Minibinder against a Bacteroidota HMA domain: mutation log

The target is an HMA domain-containing protein from Bacteroidota.

Target sequence: MKKLELSIPGMQSAHCQETVNNAIKTINGIEVQHMEAGKLSVSIDSAEIKELVNAIEKAGYEVSNYDSQNFRAIESDDYAS

Starting binder, 82 residues: SRFNVNFAGLSLKQTRIVLNGMAIDLLDAAKKSTGPDRDELVRRATAIKRQLRILKRKGATQEQLDRLRAAAEEIARRLEAQ

Predicted complex (target, then binder):
């Protein structure tokens, strides 16, 4: 399990946060630790991180601290436990 | 304002991303509204989302984003006046 903090600048309102939560809450092994305007903190298996980012983007939001080709540039706090 | 979003200090890319989130909210609110402007506001919010997707692919200028931001803010004002 890894702790991640994703930057999602378009997820500002309560509606946006609810939409993202609904899109990701069914991912196996995910635990939403904290959500606030523009930020999502989760505990998730590293094998499911691509599915997590794909689900957020399919919902119409963009993860700004994710390199879609290599999944790096996650801030250091994203891997702390 | 329910739709007020802070754009200060954002890069062009961040401005586009934040504006896209605002457009999603505006579309949802327009679809749920019951005023005489509903269908027009749904069309305008949908068009903003479409234009933002084009600008994601082609790149955006500040002028293009300023125009879309102004359009989004007008939709917001109309929805809040209901």
């Amino acid at each position: 399990m890894k702790k991640l903090e994703l930057s999602i600048p378009g997820m500002q309102s309560a509606h946006c946060q609810e939409t993202v939560n609904n899109a990701i809450k069914t991912i196996n092994g995910i635990e939403v630790q904290h959500m606030e305007a523009g930020k999502l903190s989760v505990s998730i298996d590293s094998a499911e991180i691509k599915e997590l980012v794909n689900a957020i983007e399919k919902a119409g939001y963009e993860v700004s601290n994710y390199d879609s080709q290599n999944f790096r540039a996650i801030e250091s706090d994203d891997y702390a436990s | 304002s329910r739709f007020n979003v802070n754009f200060a200090g954002l890069s062009l890319k961040q401005t586009r991303i934040v504006l896209n989130g605002m457009a999603i909210d505006l579309l949802d609110a327009a679809k749920k509204s019951t005023g005489p402007d509903r269908d027009e506001l749904v069309r305008r919010a949908t068009a903003i989302k479409r234009q933002l997707r084009i600008l994601k692919r082609k790149g955006a200028t500040q002028e293009q984003l300023d125009r879309l931001r102004a359009a989004a803010e007008e939709i917001a004002r109309r929805l809040e006046a209901q």

Everything below, structures and outcomes alike, is computed: the rankings come from a model's own score of the interface, and no binding has been measured.

Trial 1 tested K13->A/D25->N on the starting design. Predicted affinity went down, by a wide margin, and the starting design stayed the incumbent. Both residues sit on the binder's first helix. K13 had only a marginal contact with the target's E62, while D25 hydrogen-bonded to the target's S13. The model found no reliable placement for the double mutant, so its contacts can't be read. Losing a positive charge near acidic E62 may have hurt, but the trial doesn't separate the two mutations.

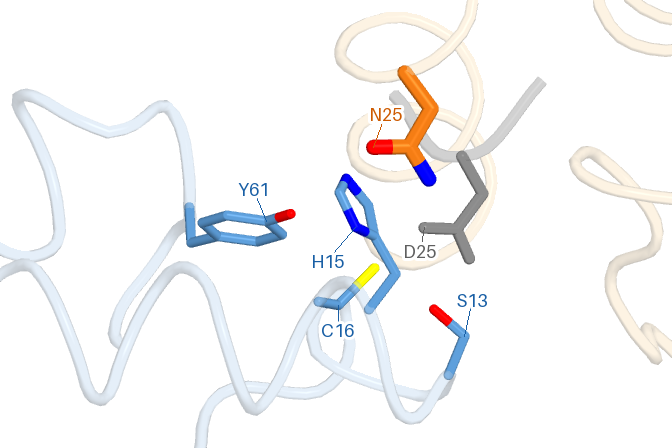
D25->N near the target's S13, H15, C16 and Y61, with the old side chain in gray, the new one in orange and the target's residues in blue. In every panel, a dashed line is a polar contact in that particular model; the discussion ignores those that don't recur across predictions.

Trial 2 was a single mutation, I24->W, also on helix 1. It was predicted to make the binder bind the target worse, and the incumbent was kept. I24 had packed against the target's Y61. With tryptophan there, the model gave no dependable pose. A plausible reason is size: the indole is much bulkier than the isoleucine side chain it replaced.

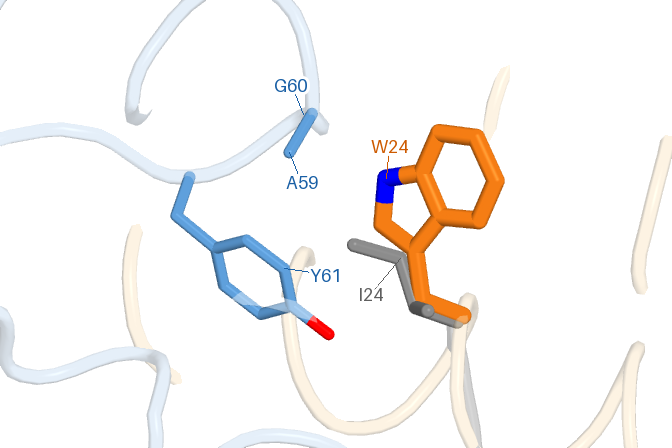
I24->W laid onto the earlier design's pose, with the target's A59, G60 and Y61.

Trial 3 combined V18->R/D28->A, two more helix 1 positions. Modelled verdict: a large loss, with the incumbent unchanged. V18 had rested against the target's P9 and D28 against its H15. Neither new contact can be described, because the model was unsure where the variant sits. Arginine is long and charged, probably a poor replacement for a small valine beside a proline, though D28->A may have contributed just as much.

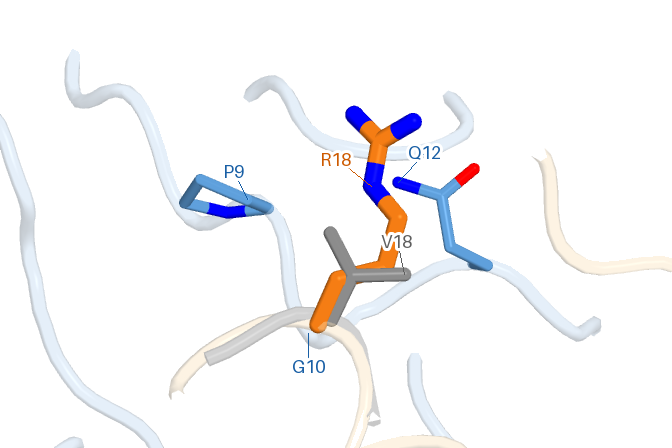
V18->R beside the target's P9, G10 and Q12.

Trial 4 took I17->L/N20->D. Predicted affinity was far lower, so the incumbent held. On helix 1, I17 had packed against the target's P9 and E62, and the N20 side chain had hydrogen-bonded to the backbone of G60. No trustworthy pose came back for the variant. I17->L is a mild change of shape, whereas N20->D swaps a neutral amide for a negative charge, which may be the more disruptive of the two. The pair was not split to check.

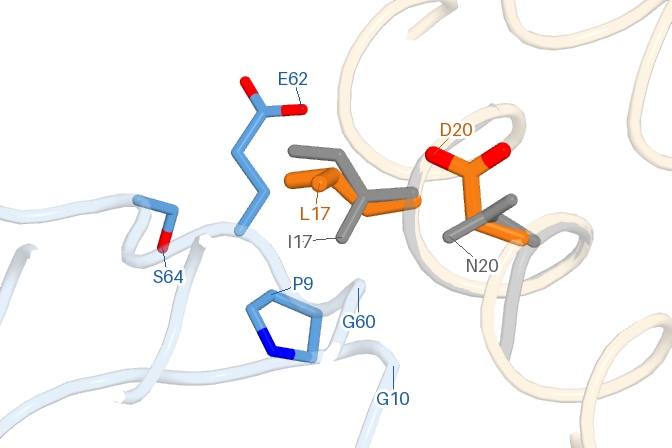
I17->L/N20->D laid onto the earlier design's pose, with the target's P9, G10, G60, E62 and S64.

Trial 5 returned to the positions of trial 1 with K13->H/D25->T. The pair was predicted to make the binder bind much worse, and it was not carried forward. The starting contacts were the same: K13 marginally near the target's E62, D25 hydrogen-bonded to S13. The variant's own contacts were left unresolved. Threonine offers only a hydroxyl where aspartate had a carboxylate, so it may hold S13 less well, but K13 changed at the same time.

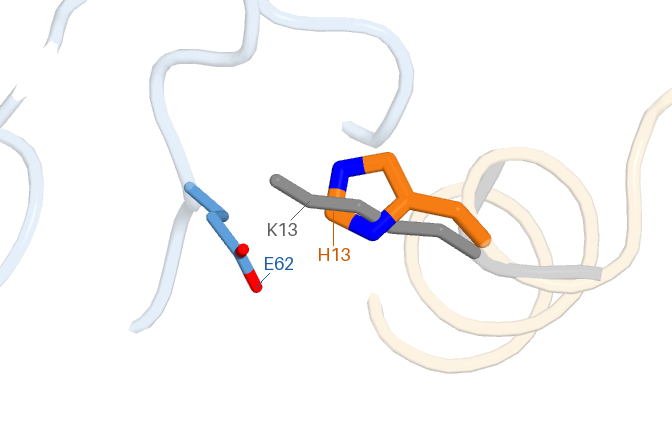
K13->H laid onto the earlier design's pose, with the target's E62.

Trial 6 was K56->R, on the binder's second helix. Modelled verdict: a large gain, and this design became the incumbent. K56 had made a salt bridge with the target's E62. R56 was modelled bridging both E57 and E62 while also packing against E62, and the whole pose shifted. Arginine's broader charged group probably suits a pair of acids better than lysine's single amine.

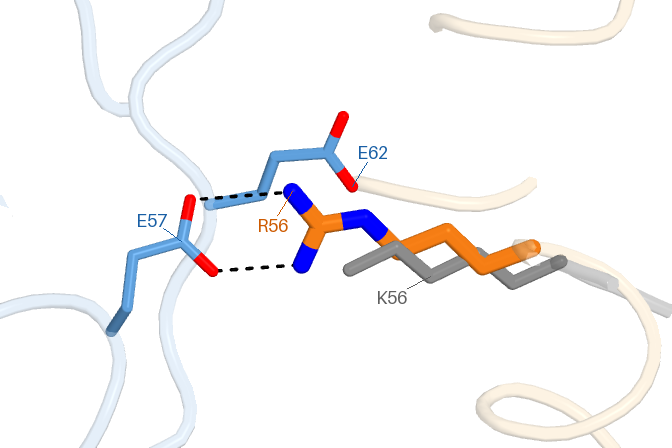
K56->R facing the target's E57 and E62.

Trial 7 added V18->T/I24->T to that design. Predicted affinity went up, clearly though less dramatically than in trial 6, and the double mutant became the incumbent. T18 kept only a slight contact with the target's P9 and G10. I24 had packed on G60 and Y61; T24 still did, and its side chain also hydrogen-bonded to the backbone of G60. The pose shifted again: R2, in the loop before helix 1, now hydrogen-bonded to and packed against H15, D25 packed against C16, and D28 lost its packing on H15. The new polar contact at T24 is a likely contributor, but V18->T was never tested apart from it.

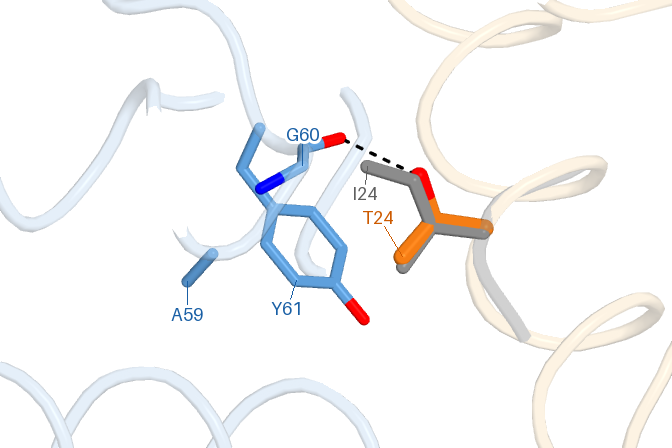
I24->T with the old binder laid onto the new pose, beside the target's A59, G60 and Y61.

Trial 8 tried R2->K/D28->L. It was predicted to make the binder bind far worse, and the incumbent stayed. K2 held no lasting contact with the target, where R2 had engaged H15. D28 had hydrogen-bonded to H15; L28 only grazed H15, T19 and Y61. D25 also lost its hydrogen bond to S13. Leucine cannot replace a polar contact to histidine, which may explain part of the drop.

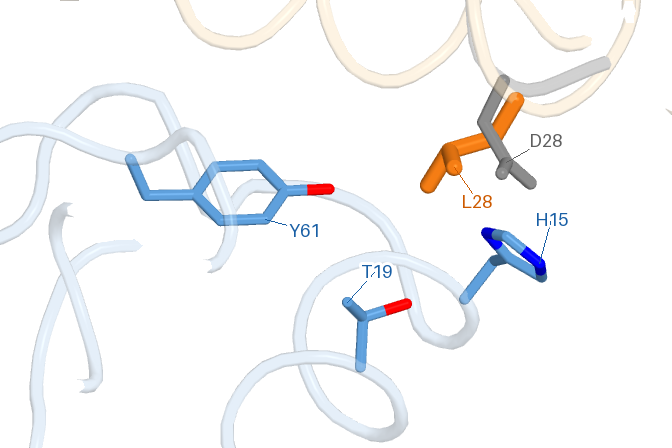
D28->L near the target's H15, T19 and Y61.

Trial 9 was R2->K alone. Modelled verdict: a large loss, and the incumbent was kept. As in the previous trial, the hydrogen bond and packing on the target's H15 disappeared and K2 found nothing stable to replace them. Lysine keeps the positive charge, so charge alone seems not to be enough here; arginine's flat, wide group may be what suits the histidine ring.

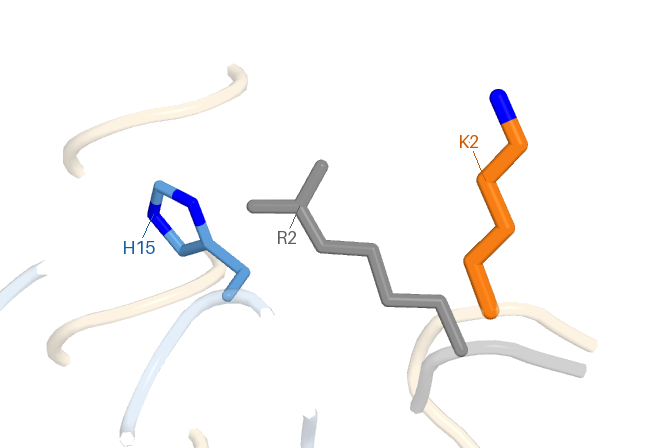
R2->K beside the target's H15.

Trial 10 put a neutral side chain at the same place, R2->Q. Predicted affinity fell sharply, and the incumbent did not change. Q2 also lost both interactions with the target's H15 and made no steady contact of its own. Glutamine is polar but shorter than arginine and uncharged, so it probably cannot cover the ring in the same way.

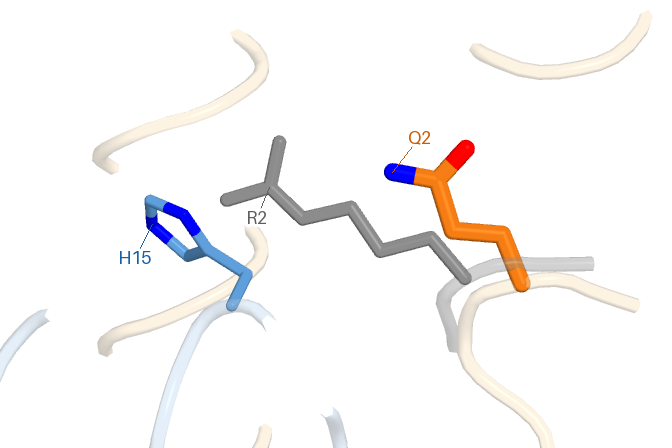
R2->Q beside the target's H15.

Trial 11 was D25->Q. It was predicted to make the binder bind no differently, so the incumbent was retained. Q25 kept the hydrogen bond to the target's S13 and the packing on C16, and added packing on H15. R2, however, lost its contacts with H15. Glutamine's longer side chain may have made up for that loss, which would also mean that a negative charge is not essential at position 25.

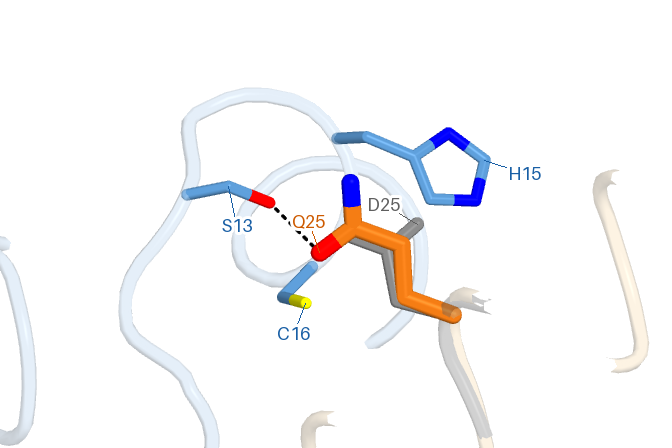
D25->Q with the target's S13, H15 and C16.

Trial 12 paired T24->V/D25->T. Modelled verdict: a large loss, with no change of incumbent. T24 had hydrogen-bonded to the backbone of the target's G60 and packed on G60 and Y61; D25 had held S13 and C16. The variant's pose was too uncertain to read. Valine is close to threonine in size but has no hydroxyl, so the bond to G60 could not form, though D25->T clouds the comparison.

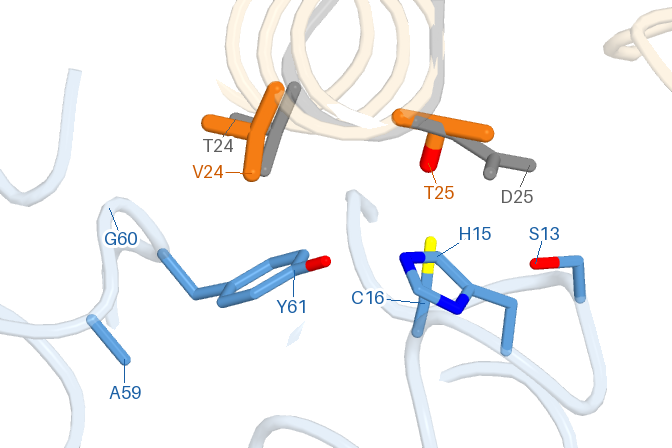
T24->V/D25->T among the target's S13, H15, C16, A59, G60 and Y61.

Trial 13 was R56->N, on helix 2. Predicted affinity dropped heavily and the incumbent stood. R56 had bridged the target's E57 and E62; for N56 the model offered no clear arrangement. Asparagine is short and neutral, so it can form no salt bridge with either acid, the likeliest reason for the fall.

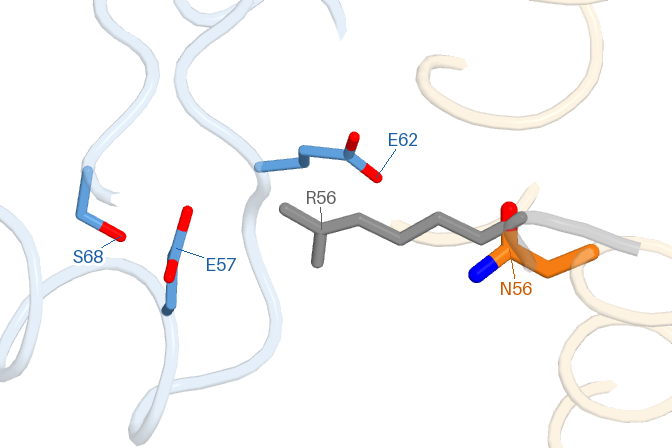
R56->N near the target's E57, E62 and S68.

Trial 14 combined L12->A/T24->I. The pair was predicted to make the binder bind much worse, and the incumbent remained. Position 12 had no steady target contact before or after. I24 still packed on the target's G60 and Y61 but lacked the hydrogen bond to G60. The pose moved, R2 released H15, D25 released C16, and D28 packed on H15. The missing polar contact at 24 probably mattered, but an effect of L12->A within the binder can't be excluded.

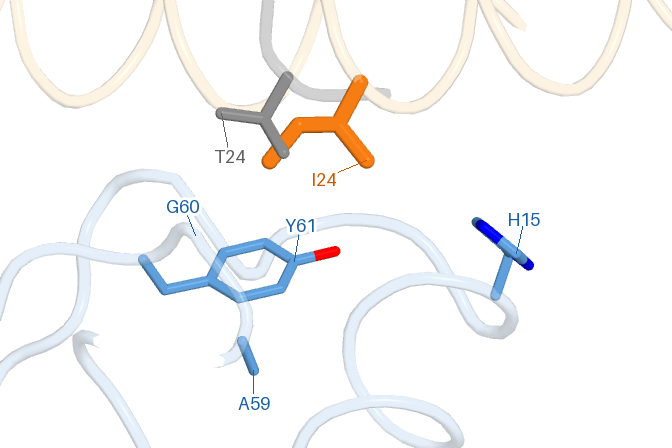
T24->I with the target's H15, A59, G60 and Y61.

Trial 15 was R16->Q, on helix 1. Modelled verdict: a large loss, and the incumbent was kept. R16 had made a salt bridge with the target's E62, while Q16 touched nothing steadily. The pose shifted: R2 left H15 and I17 left P9, while V5 packed on Q12, I17 on Y61 and D25 on H15. Those new contacts evidently did not compensate in the model, probably because neutral glutamine cannot replace the charge pairing.

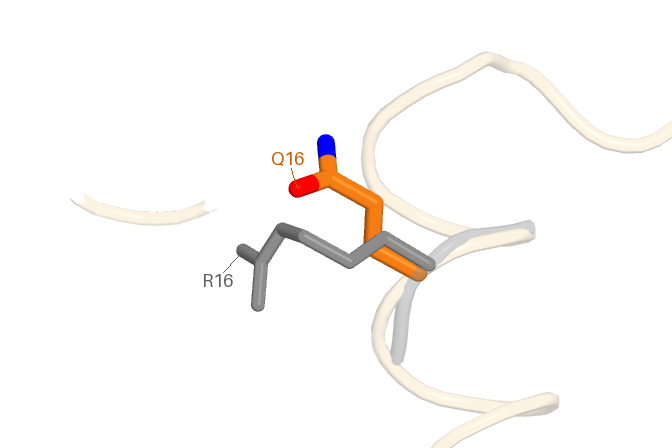
R16->Q with the old binder laid onto the new pose; no target residue lies close enough to be drawn.

Trial 16 tested I17->M/N20->K. Predicted affinity was far lower, leaving the incumbent in place. I17 had packed on the target's P9, E62 and S64, and N20 had hydrogen-bonded to the backbone of G60. The variant's contacts could not be assigned. Lysine is longer than asparagine and charged, so it may not fit where the amide met G60, but I17->M was changed alongside it.

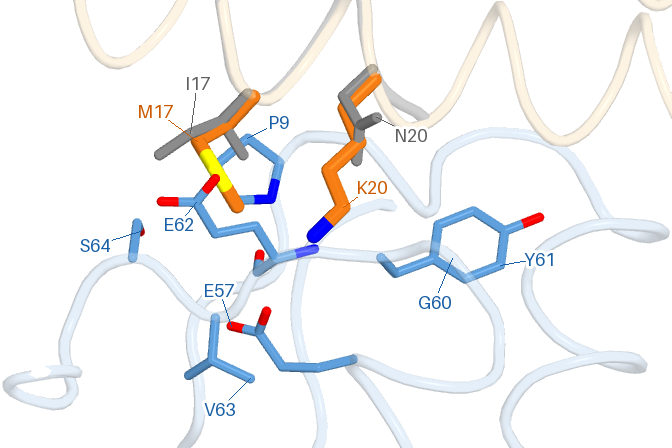
I17->M/N20->K laid onto the earlier design's pose, with the target's P9, E57, G60, Y61, E62, V63 and S64.

Trial 17 was T24->H/D28->T. It was predicted to make the binder bind far worse and was not adopted. T24 had bonded to and packed on the target's G60, also packing on Y61, and D28 had hydrogen-bonded to H15. The model did not commit to a pose. Histidine is much larger than threonine, which may crowd this spot, but the share due to D28->T is unknown.

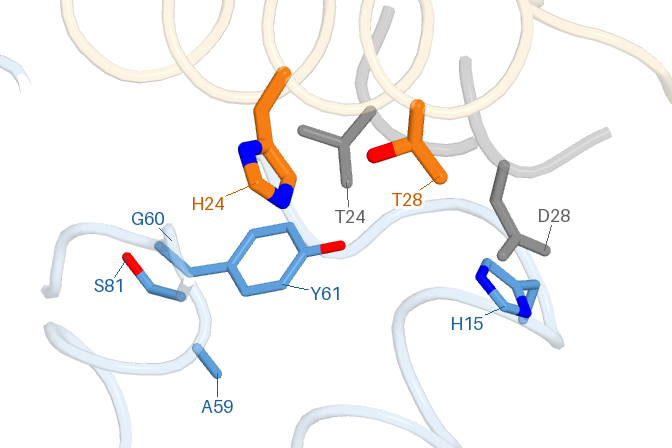
T24->H/D28->T with the target's H15, A59, G60, Y61 and S81.

The best design overall is therefore the one from trial 7, carrying K56->R, V18->T and I24->T. It was predicted to be far better than the start, with a confident modelled interface.

Final binder: SRFNVNFAGLSLKQTRITLNGMATDLLDAAKKSTGPDRDELVRRATAIKRQLRILRRKGATQEQLDRLRAAAEEIARRLEAQ

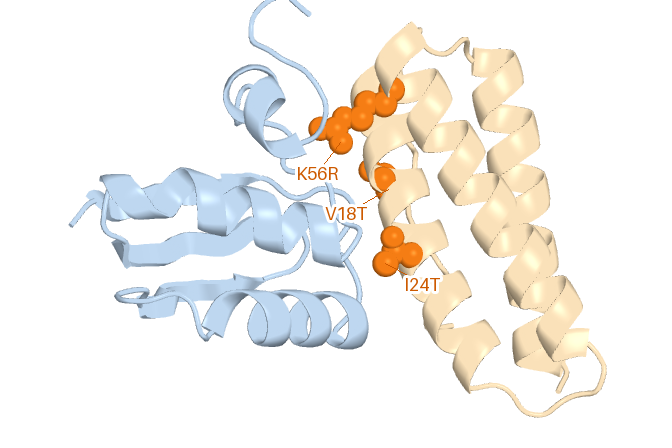
The whole final complex, with the target in pale blue, the binder in pale orange and the side chains that differ from the start as orange spheres.

What the predictions favor against this target is positive charge facing its acids, with compact polar side chains around G60 and S13. Arginine at 56 spans E57 and E62, and was favored over lysine and asparagine; R16 pairs with E62, and glutamine failed to replace it. R2 meets H15, and neither lysine nor glutamine substituted well, although trial 11 lost that contact without a predicted penalty. At 24, threonine reaches the backbone of G60 and packs on Y61: tryptophan alone was worse, and valine, isoleucine and histidine fell far behind in paired trials. Position 25 wants a polar group that reaches S13, either aspartate or glutamine; asparagine and threonine did badly, but only alongside other mutations. I17 (packing on P9, E62 and S64), N20 (bonding to G60) and D28 (bonding to H15) are best left alone, though their changes were always paired, so their separate weights are unknown. The same doubt covers position 18, where threonine was accepted and arginine was not, and K13. The main things to avoid are removing positive charge opposite E57 and E62, and putting bulky or purely hydrophobic side chains at 24.